# Mutating a minibinder against a Methanothermobacter endonuclease

The target is an endonuclease from Methanothermobacter.

Target sequence: MIKRPLNYSKNEEKYSIMLKTVVEHLRDQGYDLKVNNGKKKLRPRMLKGFLPDVHALNGSDEIVVEISTDNSDIRKWRRFAYTDGIRFWIVAPYPIADSVKTCVETFSIPAEVYACNGTMELKRVL

Starting binder sequence: QPDAERLAALLRAFRYSKDPRIFREAARVYLRLLDAAPIGSPESRTLNARGKEMFAMALRDPGRLQ

Modelled complex:
């Protein structure tokens, strides 16, 4: 029996669960969504040179979402955060959400930060 | 001292001391470098990798950065 590398599929599975949670939450609130899930027709348009995980629109209310499991792109997040007319969300697993909050503050990224466990509502922590 | 060399020195000092003031100064230097680097440049790609390292450091030591 060949052992597979540890943790590769856990990060992808965690990301997928969190993405689904965010999508369901925003659809329930009436947003039209574009989701970066590998399908070109359904994925968001690039924003300032980067693809967000979710782009949500409801009238004049526009949200860009980034899911953070264990990495980030500080420039990408700052580019999203400093886009006029949008709200920028970072969604992180409960165990790291406070650390993500601290990092966002340290790197001057104006964002709303939410904690997610994949089976519960999003909890705002910033 | 050039900002790139200063950033490297600050991050090395932070790994040893774990002093949040050193990390906050490193973040300020990093942002200065990032703001100056054109998108798509070699400097930009190097800084992107450096930023991922700094974010990982912050995730490992969250209470020390507050």
């Amino acid at each position: 029996m060949i052992k597979r590398p540890l943790n590769y599929s856990k990060n992808e599975e965690k990301y997928s669960i969190m993405l689904k949670t965010v999508v369901e939450h925003l659809r329930d609130q009436g947003y039209d969504l574009k989701v970066n899930n590998g399908k070109k027709k359904l994925r968001p348009r690039m924003l300032k040179g980067f693809l967000p995980d979710v782009h949500a629109l409801n009238g004049s209310d526009e949200i860009v979402v980034e899911i953070s499991t264990d990495n980030s792109d500080i420039r990408k997040w700052r580019r999203f955060a400093y886009t006029d007319g949008i709200r920028f969300w970072i969604v992180a697993p409960y165990p790291i959400a406070d650390s993500v909050k601290t990092c966002v503050e340290t790197f001057s990224i104006p964002a709303e930060v939410y904690a997610c466990n994949g089976t519960m509502e999003l909890k705002r922590v910033l | 001292q050039p900002d790139a060399e200063r950033l490297a020195a600050l991050l090395r000092a932070f790994r040893y001391s774990k002093d949040p003031r050193i990390f906050r100064e490193a973040a300020r230097v990093y942002l200065r470098l990032l703001d100056a680097a054109p998108i798509g440049s070699p400097e930009s790609r190097t800084l992107n990798a450096r930023g991922k390292e700094m974010f990982a450091m912050a995730l490992r030591d969250p209470g020390r950065l507050q």

Every structure and outcome described here is predicted by computation, and none has been measured.

## Step 1: L31->Y

Binder L31, on helix 2, lies against target R78 and F107. Replacing it with tyrosine is predicted to weaken binding greatly, and the starting design remains the running best. The variant cannot be placed reliably on the target, perhaps because the ring is too bulky for this space.

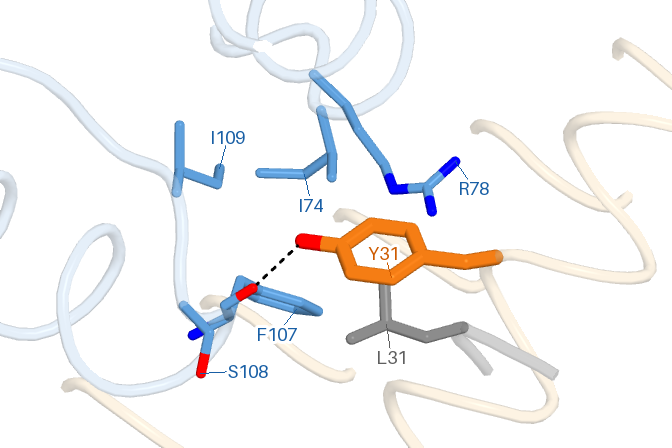
L31->Y, with the old side chain in gray, the new one in orange, and target residues including R78 and F107 in blue. Dashes in these pictures mark polar contacts in a single prediction; the text goes by what most predictions agree on, which may be fewer bonds.

## Step 2: F55->W

On helix 3, binder F55 touches target N71, S72, W77 and C103. With tryptophan the design ranks about the same, and the mutation is not kept.

The pose shifts: W55 retains S72 and C103, leaves N71 and W77, and hydrogen-bonds to target S99. Elsewhere, binder L59 reaches target T102, while binder A27, P62 and Q66 lose contacts. Gains and losses appear to cancel.

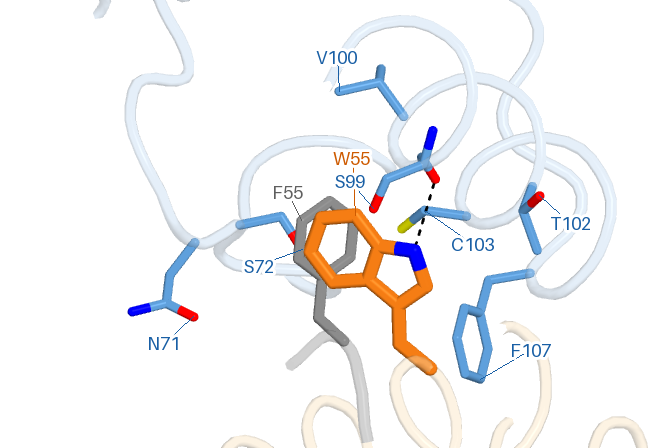
F55->W among target residues including N71, S72, S99 and C103.

## Step 3: Y30->R

Binder Y30, on helix 2, rests against target I74 and F107. The arginine variant is less likely to bind, by the model, and is dropped. Its placement is uncertain, but a charged group is probably a poor substitute for a ring against these nonpolar side chains.

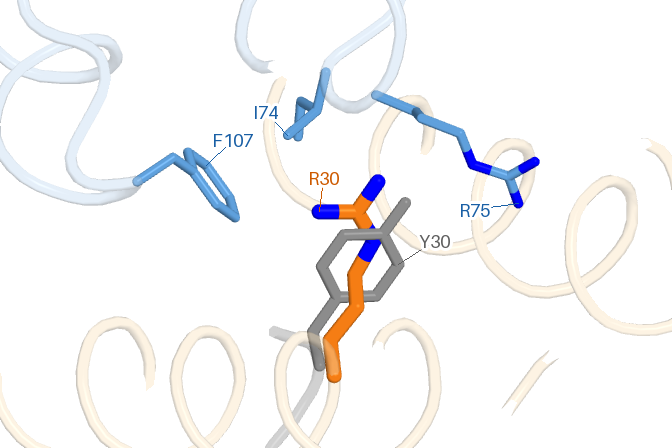
Y30->R laid onto the earlier design's pose, with target I74, R75 and F107.

## Step 4: L31->K

Lysine replaces the binder leucine that contacts target R78 and F107. The design ranks far lower and is set aside. No dependable bound structure emerges; a plausible cause is the positive charge brought next to an arginine and a hydrophobic ring.

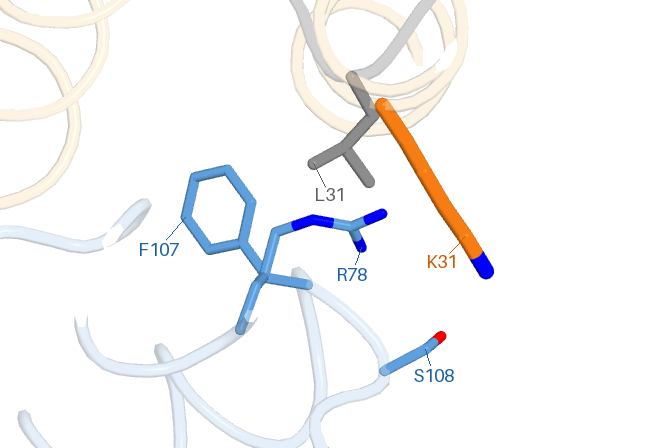
L31->K beside target R78, F107 and S108.

## Step 5: N48->D

Binder N48, on helix 3, only grazes target D73. Aspartate here is predicted to stabilize the complex, and this design becomes the running best.

D48 lies against target R75 and forms a salt bridge with it, which seems to outweigh the nearby like charge of D73. Binder F55 also trades target N71 for I74, and binder L59 gains target V100.

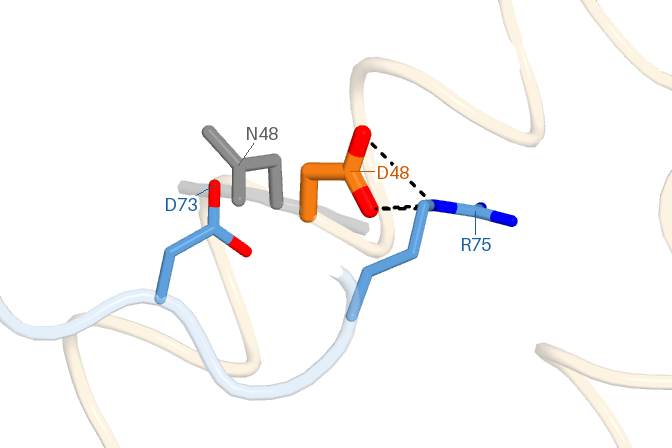
N48->D with target D73 and R75.

## Step 6: L65->K

Binder L65, at the end of helix 3, touches target T102. Lysine leaves predicted binding essentially unchanged and is not adopted. K65 finds no lasting partner, while binder A27 gains contact with target T106 and binder D48 loses its packing against target R75. The leucine's contact apparently contributes little.

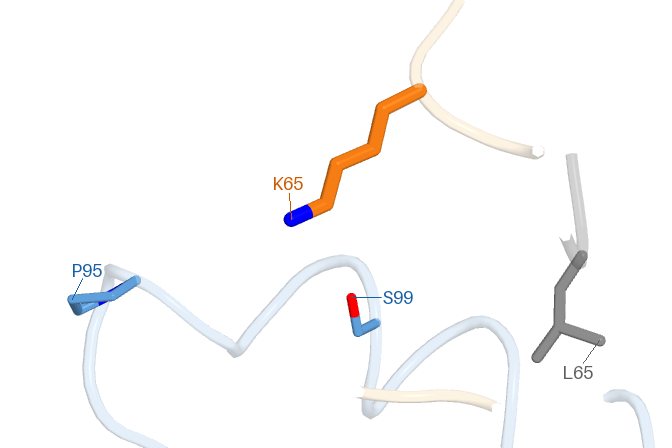
L65->K near target P95 and S99, with the old binder laid onto the new pose.

## Step 7: Y30->K

This mutation puts lysine in place of the binder ring that covers target I74 and F107. It is predicted to destabilize the complex severely, so tyrosine stays. As with arginine, the model settles on no trustworthy arrangement, again suggesting that this patch resists a positive charge.

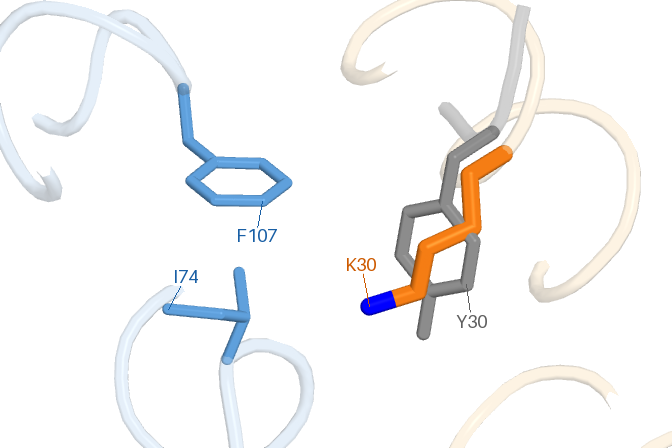
Y30->K next to target I74 and F107.

## Step 8: M54->I

Binder M54 reaches from helix 3 to target F107. The isoleucine variant ranks lower and is discarded.

I54 still touches F107, and binder L59 moves from target V100 to D70. These contacts do not clearly explain the loss, though a branched side chain may adapt to the ring less well than flexible methionine.

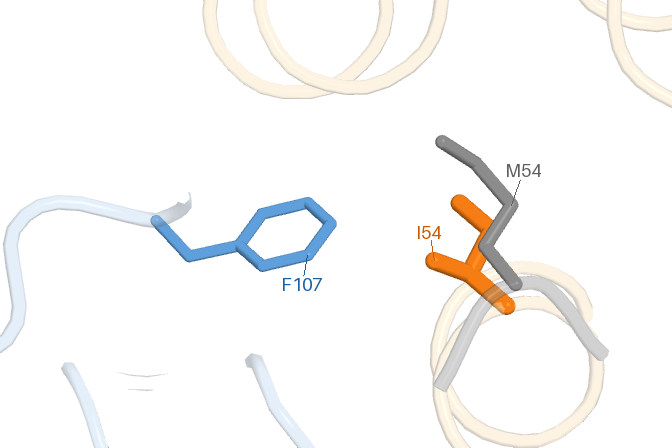
M54->I with target F107.

## Step 9: P62->H

Binder P62, late in helix 3, sits against target S99. Histidine is predicted to strengthen binding and joins D48 in the running best.

H62 keeps the S99 contact, adds a hydrogen bond to it and touches target D98, although binder D48 loses its packing against target R75. The hydrogen bond may account for the gain, and removing a proline may also help the helix.

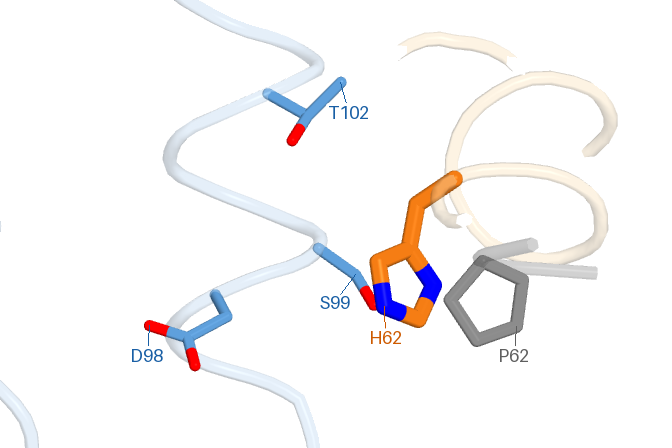
P62->H alongside target D98, S99 and T102.

## Step 10: F23->L

In the running best, binder F23 on helix 2 contacts target T106 and F107. Leucine is predicted to weaken binding and is not kept. L23 touches T106 but no longer F107, and a new contact between binder R24 and T106 does not appear to make up for that shorter reach.

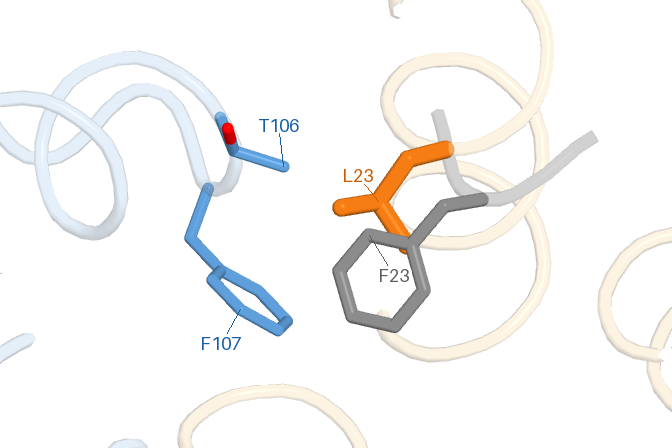
F23->L beside target T106 and F107.

## Step 11: H62->N

Binder H62 touches target D98 and S99 and hydrogen-bonds to the serine. With asparagine the design is about as likely to bind, by the model, so histidine stays.

N62 hydrogen-bonds to target S99 and T102, while binder A58 loses contact with target C103. The tie suggests that either polar side chain can serve beside S99.

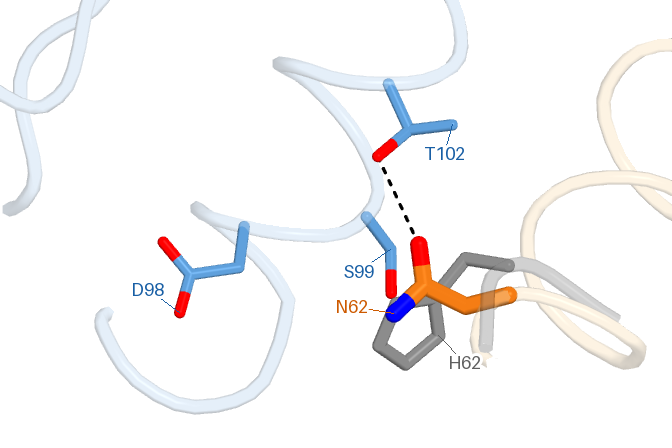
H62->N with target D98, S99 and T102.

## Step 12: L31->Q

Glutamine takes the place of binder L31 against target R78 and F107. The variant ranks lower, leaving the running best unchanged.

Q31 keeps both contacts and hydrogen-bonds to R78 and the F107 backbone. Binder L34 and I39 also gain contacts, but binder Y30 loses target I74. The new bonds may not repay the cost of taking an amide out of water.

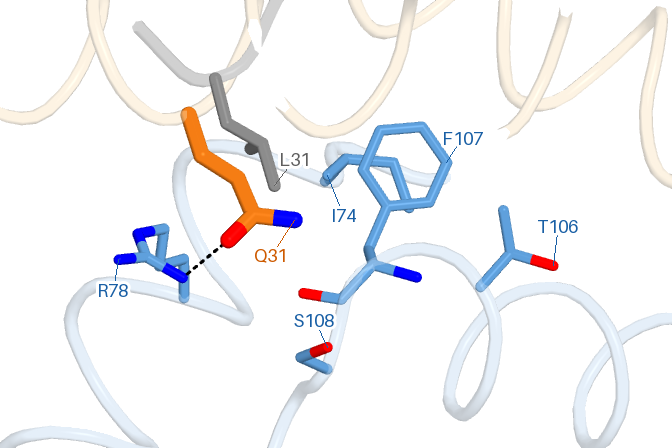
L31->Q among target residues including I74, R78 and F107.

## Step 13: F55->Y

Binder F55 now lies against target S72, I74, W77, C103 and F107, and tyrosine adds a hydroxyl to its ring. The mutation is predicted to strengthen binding greatly and is carried forward with D48 and H62.

Y55 hydrogen-bonds to target S68 and the T69 backbone. It gives up F107, keeps its other neighbors and adds target D70 and N71. The hydroxyl probably anchors the ring to this polar loop while preserving most of its packing. Farther away, binder L34 gains target R78, and the backbones of binder L34 and A37 hydrogen-bond to target R79.

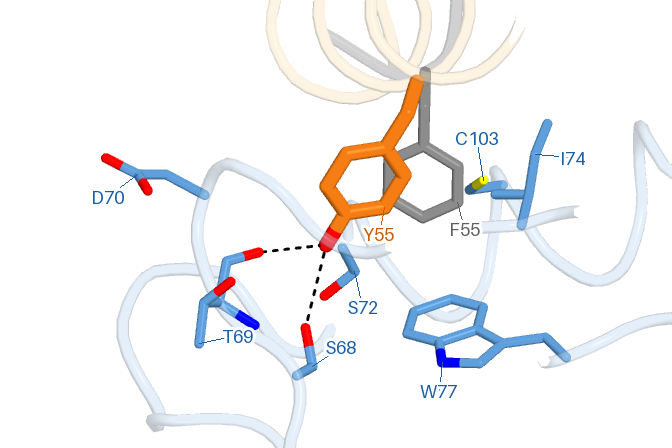
F55->Y with target residues including S68, T69, W77 and C103.

## Step 14: F23->W

Tryptophan enlarges the binder ring that meets target T106 and F107. The resulting design is much less likely to bind, by the model, and is dropped.

W23 keeps both neighbors and adds target T102, and binder S44, K52 and Y55 gain contacts. However, binder A27 loses T106, and binder L34 loses its hold on target R78 and R79. The larger ring may disturb the seating of helix 2.

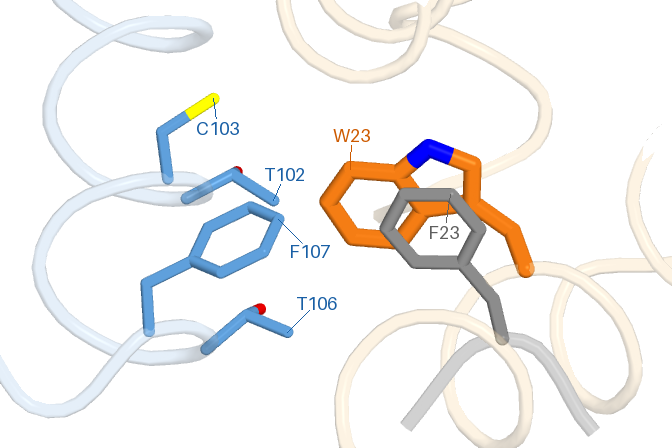
F23->W near target T102, C103, T106 and F107.

## Step 15: D35->P

Binder D35, near the end of helix 2, forms a salt bridge with target R78. Proline is predicted to destabilize the complex, so aspartate is retained.

P35 makes no persistent contact with the target. Binder A27 and L34 lose the same interactions as in the previous step, despite gains at binder S44, K52 and L59. Both the missing salt bridge and a distorted helix could contribute.

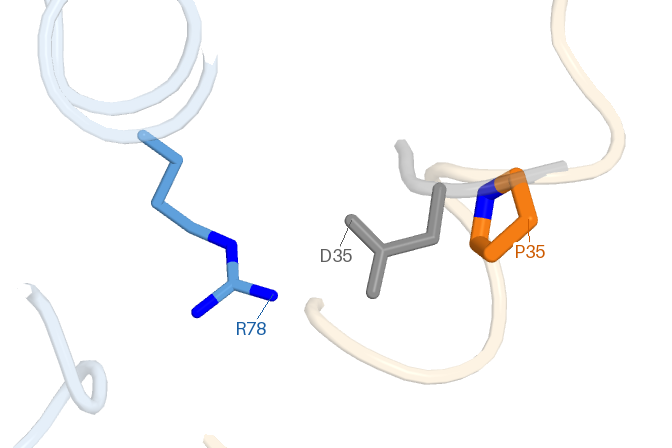
D35->P with target R78.

## Step 16: L31->V

Valine shortens the binder side chain that rests on target R78 and F107. The design ranks about level with the running best, which keeps its leucine. V31 preserves both contacts. Taken with tyrosine, lysine and glutamine, this suggests that the site suits a modestly sized nonpolar residue.

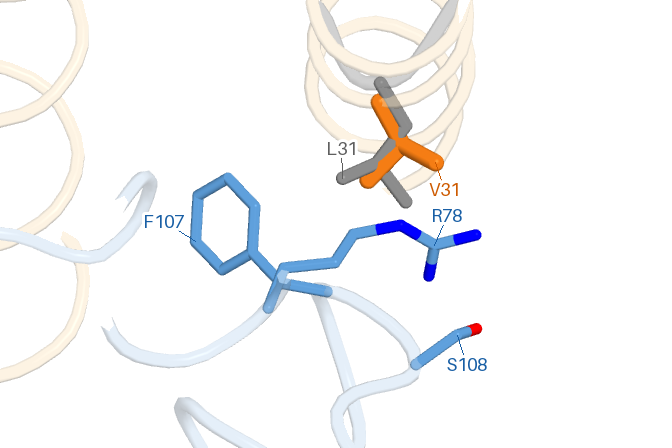
L31->V beside target R78, F107 and S108.

## What the target wants from a binder

The best design overall carries N48->D, P62->H and F55->Y. It ranks far higher than the start, and its interface is predicted with confidence.

Final binder sequence: QPDAERLAALLRAFRYSKDPRIFREAARVYLRLLDAAPIGSPESRTLDARGKEMYAMALRDHGRLQ

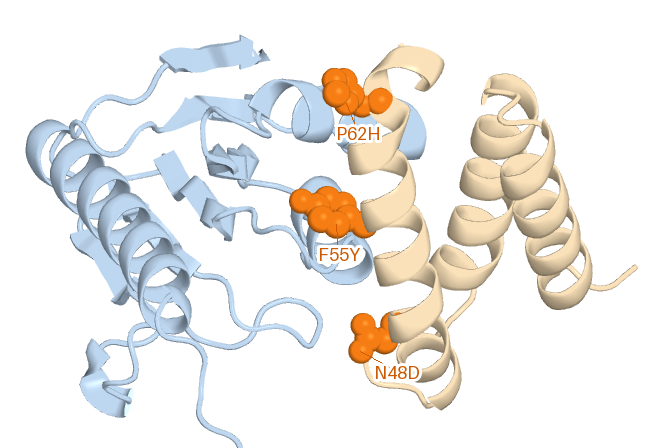
The whole final complex, with the target in pale blue, the binder in pale orange and the side chains that differ from the start as orange spheres.

The predictions favor a closely fitted hydrophobic cluster around target I74, T106 and F107. On the binder, that means phenylalanine at 23, tyrosine at 30, leucine or valine at 31 and methionine at 54. The largest predicted gain comes from tyrosine at binder position 55, whose ring meets target W77 and C103 while its hydroxyl reaches target S68 and T69.

Around this core, the model prefers aspartates at binder positions 35 and 48, paired with target R78 and R75 respectively. It also favors a hydrogen-bonding residue at 62, histidine or asparagine, facing target S99. Binder position 65 appears to matter less.

The predictions argue against positive charge at binder positions 30 and 31, a bulky or polar residue at 31, either shrinking or enlarging F23, isoleucine at 54 and proline at 35. Added contacts alone are a poor guide, since several variants gain them and still rank lower.